The target is a putative auto-transporter adhesin head GIN domain-containing protein from Flavobacterium, possibly a single domain of it.

Target sequence: MKTMLFMAVLAFTGVSASAQNEETRNVKNFTNIEVQNGIEVIFTHSDTELVSVTSSEKDNLNYVVTKCKGKVLKVYINEEAENATSKVSEKIIVYISDNNTSAITASSGAVVKVSNQINVPQLTVILKTGATFSGKINTTEKCTIKAYSGSGFKGSIITGKLKTDITEGAYVQLNGHAEKASVFCSGGTLAADKFNCDNVEIWARRMSAIAINVEDSIKIDTDKTSAVTYFGHPDEIYFGDDTFALRKN

Starting nanobody, numbered sequentially along the chain: QVQLVESGGGVVQAGGSLRLSCAASGSGYRINNMAWYRQAPGNVRRLVAAINARGDRTNYEDSVRGRFTISRDNAENTVSLQMNSLKPEDTAIYYCNVYSSPGPTFRLRQSWGQGTQVTVSS

The two are predicted to dock like this:
């Protein structure tokens, strides 16, 4: 209630939300979010559970579907609005807050931004078809990032175990820390020179480029077209037969 | 245990050339990737050039690309750095770096040379 009052007060205290139209949606008890169709989600990690849709065009509120199927909140543009395509050109922002989301999937140019920091035991982020995610993540156990098809991840991650798959032209930029990391990259890029891992295993294929910082152990297996740059002074180093790795300071 | 012997450093005029050489020796070891690093006064040690085990892939720091050439002789386990068109900013201690192991299933070890001074005077 008080968190909602703070946000509502800002909206009504003449901040001049610039003719924004807003509708609160009656959905709750989800652990997974799926967003698509170019919609921007601003996610806030909070004890208050809220979903609200905003747009400068009032009709867009009717075109945005927010519905739960089981534990999955789905956020998309309904099929009728897609057929009336020119009217859905205005930016649509969906505000989502809760403290129990453990999976976020974005596709079809959707954008997810975390306004504060996600704090959960485990989080999975899946990005497809040009979607993007940015924000801060703190997980006590595991964080999984899967980026496909030209999608982009940009974030700060602190976790026990990181698993990341980067394929089909996707780009992942990281800072932060993991105790263990498993990286699979095929036709993609990992820019993680400011991301410190104690132990890392890397598989790189199809002209992939990877940069990462390592403290204790690194295992690298590349094909003949990919390269890994690593920073740090690990005591245990393993290279696959075709591996080309560059150590930088 | 792999031992590295570096040679070829010295003092040279700007525009001149030097060739550094590093021989890796050690019974029962296979030599993997090899590289040259350099450390200029007041700076950290930085990668200059690297070459893979097979010798068919190389990488160069941008400031030396086109002027320096890394090569290796796998029969002699020797890596060389041909340095042409030398500039005063190339002045540094140059270090040979080698990854090695007793065989393909063993952990790699890094070995470093003692360093050889290259001084480029104007």
């Amino acid at each position: 209630m008080k968190t909602m009052l703070f946000m509502a007060v800002l909206a009504f205290t003449g901040v001049s939300a610039s003719a924004q139209n807003e509708e609160t949606r009656n959905v709750k008890n989800f652990t997974n979010i799926e967003v698509q169709n170019g919609i921007e989600v601003i996610f806030t990690h909070s004890d208050t559970e809220l979903v609200s849709v905003t747009s400068s065009e009032k009709d867009n509120l009717n075109y945005v579907v927010t519905k739960c199927k089981g534990k999955v909140l789905k956020v998309y543009i309904n099929e009728e609005a897609e057929n009336a395509t020119s009217k859905v050109s205005e930016k649509i922002i969906v505000y989502i807050s809760d403290n129990n989301t453990s999976a976020i999937t974005a596709s079809s140019g959707a954008v997810v931004k975390v306004s504060n920091q996600i704090n959960v035991p485990q989080l999975t982020v899946i990005l497809k078809t040009g979607a993007t995610f940015s924000g801060k993540i703190n997980t006590t156990e595991k964080c999984t990032i899967k980026a496909y098809s030209g999608s982009g991840f940009k974030g700060s991650i602190i976790t026990g175990k990181l698993k990341t798959d980067i394929t089909e032209g996707a780009y992942v930029q990281l800072n932060g820390h993991a105790e263990k990391a498993s990286v699979f990259c095929s036709g993609g890029t990992l820019a993680a020179d400011k991301f410190n891992c104690d132990n890392v295993e890397i598989w790189a294929r199809r002209m992939s480029a990877i940069a990462i910082n390592v403290e204790d152990s690194i295992k690298i297996d590349t094909d003949k077209t990919s390269a890994v740059t690593y920073f740090g002074h690990p005591d245990e180093i393993y290279f696959g037969d075709d591996t080309f790795a560059l150590r930088k300071n | 245990q792999v031992q590295l012997v570096e040679s070829g450093g010295g003092v040279v005029q700007a525009g001149g050339s030097l060739r550094l050489s590093c021989a890796a020796s050690g019974s029962g070891y296979r030599i993997n990737n090899m590289a040259w690093y350099r450390q200029a006064p007041g700076n950290v040690r930085r990668l200059v050039a690297a070459i893979n085990a097979r010798g068919d892939r190389t990488n160069y720091e941008d400031s030396v690309r086109g002027r320096f050439t890394i090569s290796r002789d796998n029969a002699e386990n020797t890596v060389s750095l041909q340095m042409n068109s030398l500039k005063p900013e190339d002045t540094a201690i140059y270090y040979c770096n080698v990854y090695s192991s007793p065989g393909p299933t063993f952990r790699l070890r890094q070995s470093w040379g003692q360093g050889t001074q290259v001084t480029v005077s104007s």

Every structure and every effect on binding described here comes from computation, not experiment.

## Mutant 1: Asn33→Ile

Asn33, in the binder's CDR1, only grazes target Phe239, Thr243, Phe244 and Ala245. With isoleucine in its place, the design is predicted to bind far better.

Ile33 rests against target Phe239, Phe244 and Ala245. A branched hydrocarbon probably suits this nonpolar patch better than a polar amide, enough to outweigh the loss of a salt bridge between binder Arg107 and target Glu236. This mutant becomes the parent sequence.

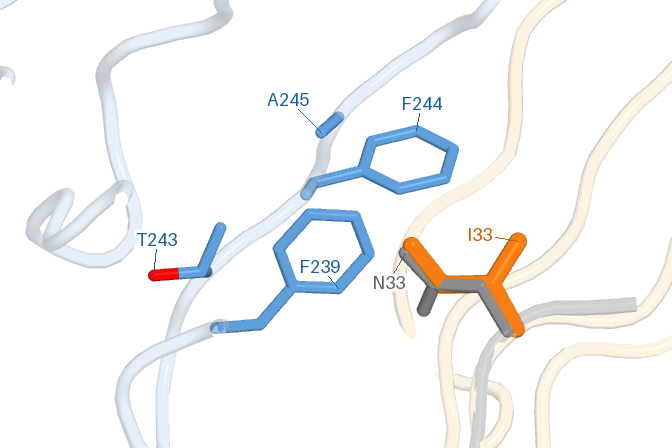
Asn33→Ile beside target Phe239, Thr243, Phe244 and Ala245, with the old side chain in gray, the new one in orange and target residues in blue. Here and below, any dashes link polar atoms that lie close in one sampled model; the description keeps to bonds found in a majority of the models.

## Mutant 2: Leu108→Lys

Leu108, in CDR3, forms a backbone-to-backbone hydrogen bond with target Ile237 and lies against Ile237, Tyr238 and Phe239. The change to lysine is predicted to be beneficial.

Lys108 keeps the backbone bond and the contacts with Ile237 and Phe239, gives up Tyr238, and adds a hydrogen bond to the backbone of Phe239. Its long stem likely supplies nonpolar contact while its amine reaches a polar partner. Lys108 joins Ile33 in the parent sequence.

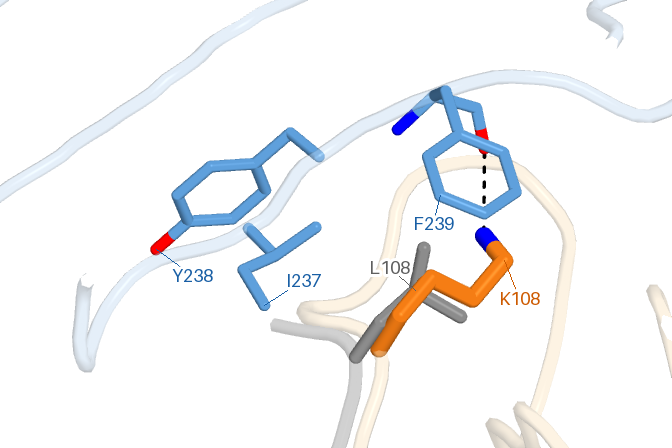
Leu108→Lys with target Ile237, Tyr238 and Phe239.

## Mutant 3: Arg57→Ala and Lys108→Val

Arg57, in CDR2, hydrogen-bonds to the backbone of target Lys224 and Ser226 and leans on Lys224 and Phe244. Lys108 holds target Ile237 and Phe239. Shortening both, to alanine and valine respectively, gives a mutant that ranks worse.

Ala57 retains only the Phe244 contact, and Val108 loses the hydrogen bond to Phe239. Elsewhere, binder Phe106 gains a backbone bond with Phe239, while binder Arg107 loses its packing against Glu236. The missing side-chain hydrogen bonds are a plausible cause, but the cost cannot be divided between the changes. Neither is kept.

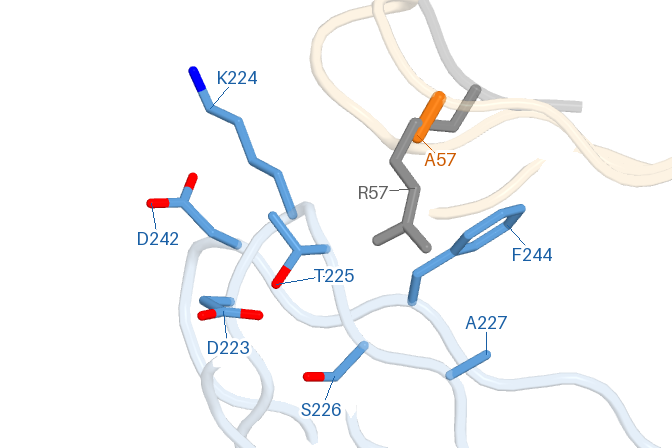
Arg57→Ala amid target residues including Lys224, Ser226 and Phe244.

## Mutant 4: Phe106→Asp

Phe106, in CDR3, makes only glancing contact with target Tyr238. Replacing it with aspartate is predicted to be neutral.

Asp106 just brushes target Ile237 and Tyr238. That an aromatic ring and a small acid fare alike suggests this side chain contributes little. The parent sequence keeps Phe106.

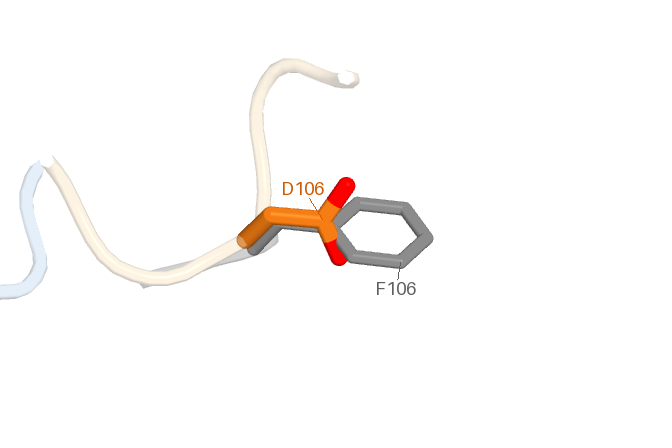
Phe106→Asp, with no target residue near enough to be drawn.

## Mutant 5: Ile33→Leu and Lys108→Leu

Binder Ile33 contacts target Phe239, Phe244 and Ala245, while Lys108 lies along Ile237 and Phe239. With leucine at both positions, the design ranks far worse.

Leu33 reaches only Phe244. Leu108 regains Tyr238 but lacks the hydrogen bond to Phe239. Binder Ala50 also slips off Phe244, although Asn32 gains a bond to the Phe239 backbone and Ala53 meets target Asp241. Leucine already ranked below lysine at 108, but this pair cannot show how much of the loss comes from position 33. Both changes are dropped.

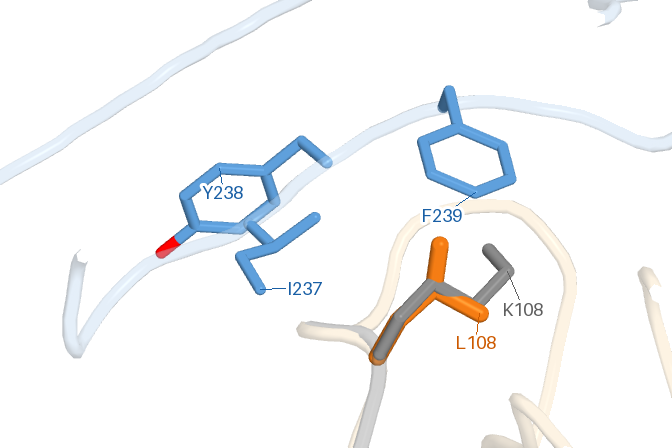
Lys108→Leu with target Ile237, Tyr238 and Phe239.

## Mutant 6: Arg107→Tyr

In the parent sequence, CDR3's Arg107 sits against target Glu236 and Tyr238 and again forms a salt bridge with Glu236. Tyrosine here is predicted to be highly deleterious.

The mutant cannot be placed reliably on the target, so its contacts are unknown. Tyrosine has no positive charge to pair with the glutamate, and its rigid ring may fit poorly where a flexible chain lay. Arg107 stays.

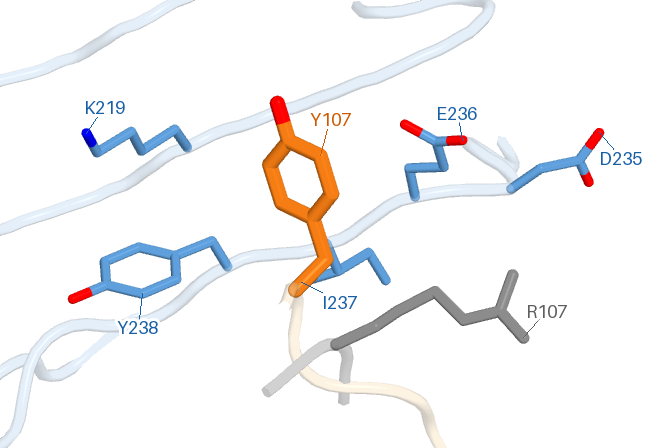
Arg107→Tyr near target residues including Asp235, Glu236 and Tyr238.

## Mutant 7: Ile33→Leu

Binder Ile33, which touches target Phe239, Phe244 and Ala245, now becomes leucine with no accompanying change. The mutant is predicted to bind far worse.

Leu33 meets both phenylalanines but not Ala245, and binder Ala50 again loses Phe244. A new hydrogen bond from binder Asn32 to target Asp241 does not compensate. The two side chains are isomers, so shape is the likely cause: isoleucine branches next to the backbone, leucine one carbon farther out. Ile33 is retained.

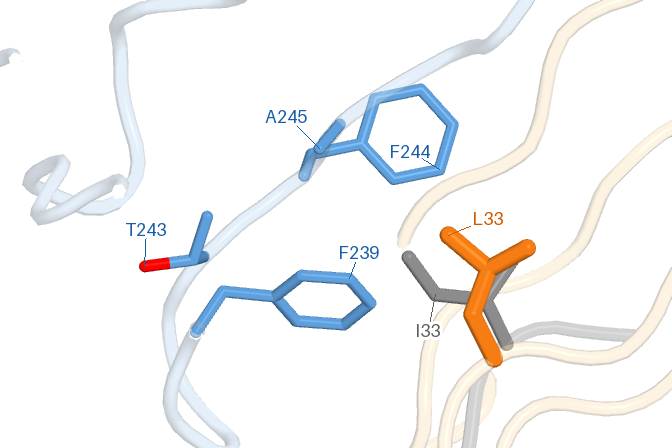
Ile33→Leu beside target Phe239, Thr243, Phe244 and Ala245.

## Mutant 8: Tyr99→Trp

Tyr99, in CDR3, hydrogen-bonds to target Tyr230 and nestles against Ile237 and Phe239. The tryptophan mutant ranks far worse.

No dependable model of this complex emerges. Tryptophan is still aromatic, but it lacks the hydroxyl, and its larger ring system may crowd the site. The parent sequence is unchanged.

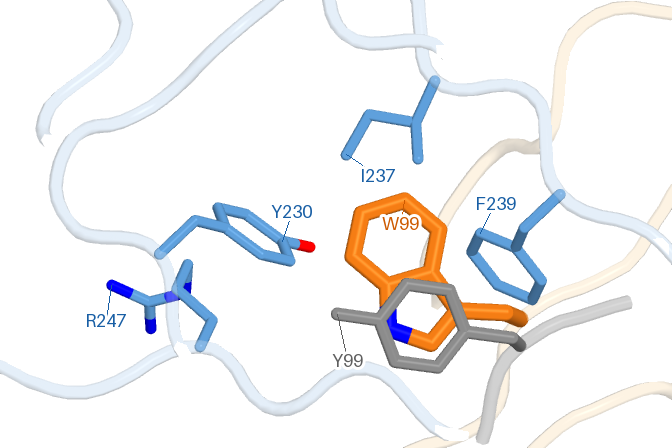
Tyr99→Trp with target Tyr230, Ile237, Phe239 and Arg247.

## Mutant 9: Ala50→Tyr

The methyl group of Ala50, in CDR2, sits against target Phe244. Enlarging it to tyrosine is predicted to be very harmful.

The prediction leaves the binding arrangement uncertain. If even a methyl group reaches Phe244, there is probably no room for a whole ring. Ala50 remains.

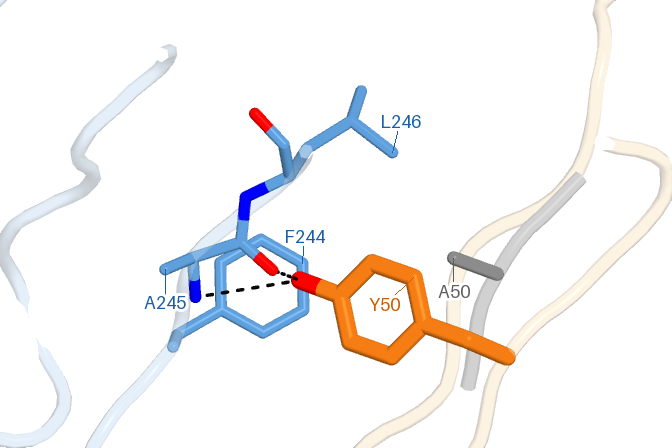
Ala50→Tyr next to target Phe244, Ala245 and Leu246.

## Mutant 10: Asn32→Val

Asn32, in CDR1, lightly touches target Phe239, Gly240 and Asp241. With valine here, the design ranks far worse.

Val32 skims the same residues, so the contacts do not explain the drop. Asparagine may support the shape of CDR1 or suit the polar surroundings, but that is conjecture. The change is discarded.

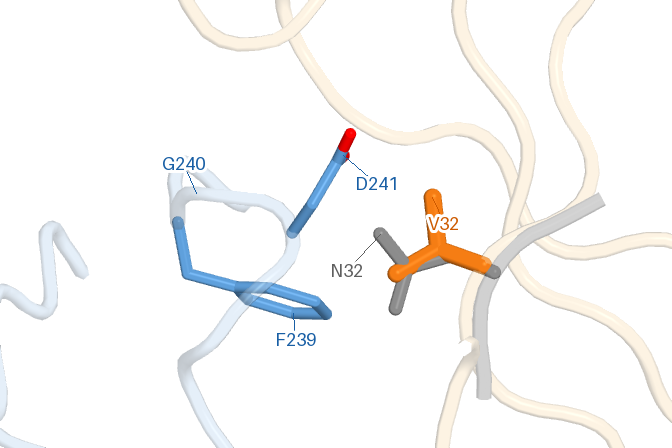
Asn32→Val near target Phe239, Gly240 and Asp241.

## Mutant 11: Ala53→Val and Phe106→Asp

Ala53, in CDR2, scarcely reaches target Asp241, and Phe106 is just as loosely placed beside target Tyr238. Together, valine at 53 and aspartate at 106 are predicted to be helpful.

Val53 makes firm contact with Asp241. Binder Asn32 also gains a hydrogen bond to that residue, and binder Arg54 gains one to its backbone. Asp106 stays peripheral and was neutral alone in the same parent sequence, so valine is the likelier source of the gain, perhaps by filling a gap beside the target loop. Both changes enter the parent sequence.

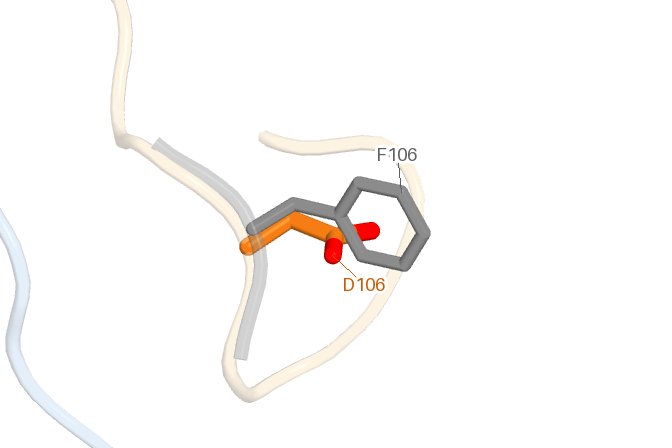
Phe106→Asp, shown without target residues because none lies close enough.

## Mutant 12: Arg57→Tyr

Binder Arg57 bridges the backbone of target Lys224 and Ser226 with hydrogen bonds while resting on Phe244. Exchanging it for tyrosine is predicted to be strongly deleterious.

The mutant's position on the target cannot be modelled with confidence. Neither tyrosine nor the earlier alanine offers arginine's several hydrogen-bond donors on a long chain, which this loop appears to favor. Arg57 is kept.

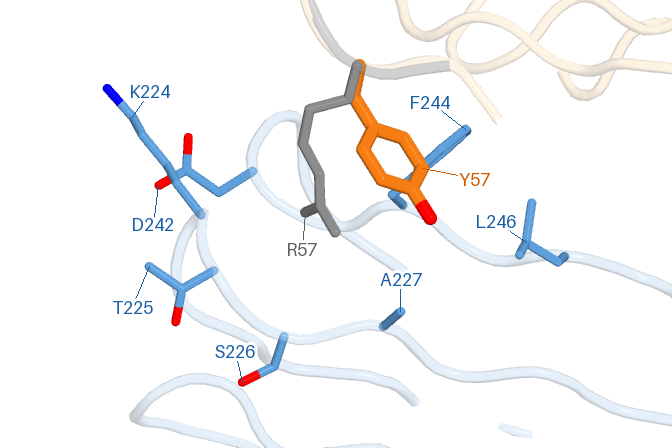
Arg57→Tyr laid onto the parent sequence's pose, near target residues including Lys224, Ser226 and Phe244.

## Mutant 13: Lys108→Phe

Binder Lys108 lies against target Ile237 and Phe239 and hydrogen-bonds to the backbone of each. The phenylalanine mutant is predicted to bind far worse.

Phe108 preserves the backbone bond with Ile237, but packs only against Phe239 and has no side-chain donor. Binder Asn32 and Val53 also lose their hold on target Asp241, hinting that the ring shifts the wider interface. Like leucine and valine, it cannot replace lysine's polar tip. Lys108 stays.

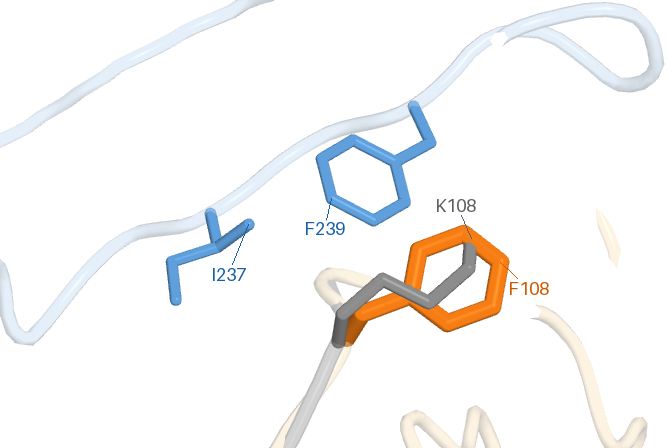
Lys108→Phe with target Ile237 and Phe239.

## Mutant 14: Ile33→Leu

In the parent sequence carrying Val53 and Asp106, Ile33 still contacts target Phe239, Phe244 and Ala245. Leucine in this background ranks far worse.

Leu33 keeps only Phe244, and binder Ala50 loses that residue, as in every Leu33 mutant. The repetition supports a need for isoleucine's particular shape. The change is not adopted.

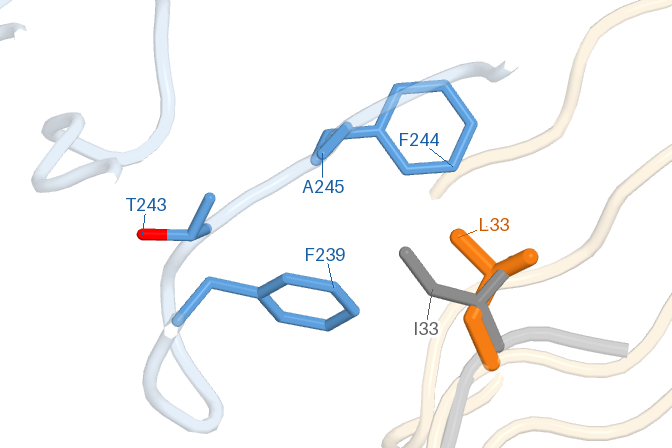
Ile33→Leu alongside target Phe239, Thr243, Phe244 and Ala245.

## The resulting design

The best design is mutant 11, carrying Asn33→Ile, Ala53→Val, Phe106→Asp and Leu108→Lys. It ranks far better than the start, and its interface is predicted with confidence.

Final sequence: QVQLVESGGGVVQAGGSLRLSCAASGSGYRINIMAWYRQAPGNVRRLVAAINVRGDRTNYEDSVRGRFTISRDNAENTVSLQMNSLKPEDTAIYYCNVYSSPGPTDRKRQSWGQGTQVTVSS

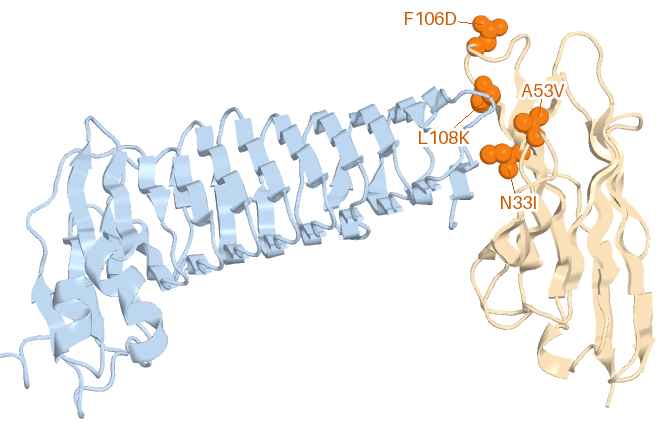
The whole final complex, with the target in pale blue, the binder in pale orange and the side chains that differ from the start as orange spheres.

## What the target wants

The predictions favor a closely fitted nonpolar center over target Ile237, Phe239, Phe244 and Ala245. On the binder, that means isoleucine at 33, a small residue at 50, and tyrosine at 99, which also hydrogen-bonds to target Tyr230.

Around this center they favor long, positively charged side chains: Arg57 for the backbone of target Lys224 and Ser226, Arg107 for Glu236, and Lys108 for the backbone of Phe239. Position 108 also pairs its own backbone with Ile237. The target loop at Asp241 and Asp242 is met by binder Arg30, Asn32, Val53 and Arg54, while position 106 accepts either phenylalanine or aspartate.

The predictions argue against leucine at 33, valine at 32, added bulk at 50 or 99, and aromatic rings in place of the basic residues at 57, 107 and 108.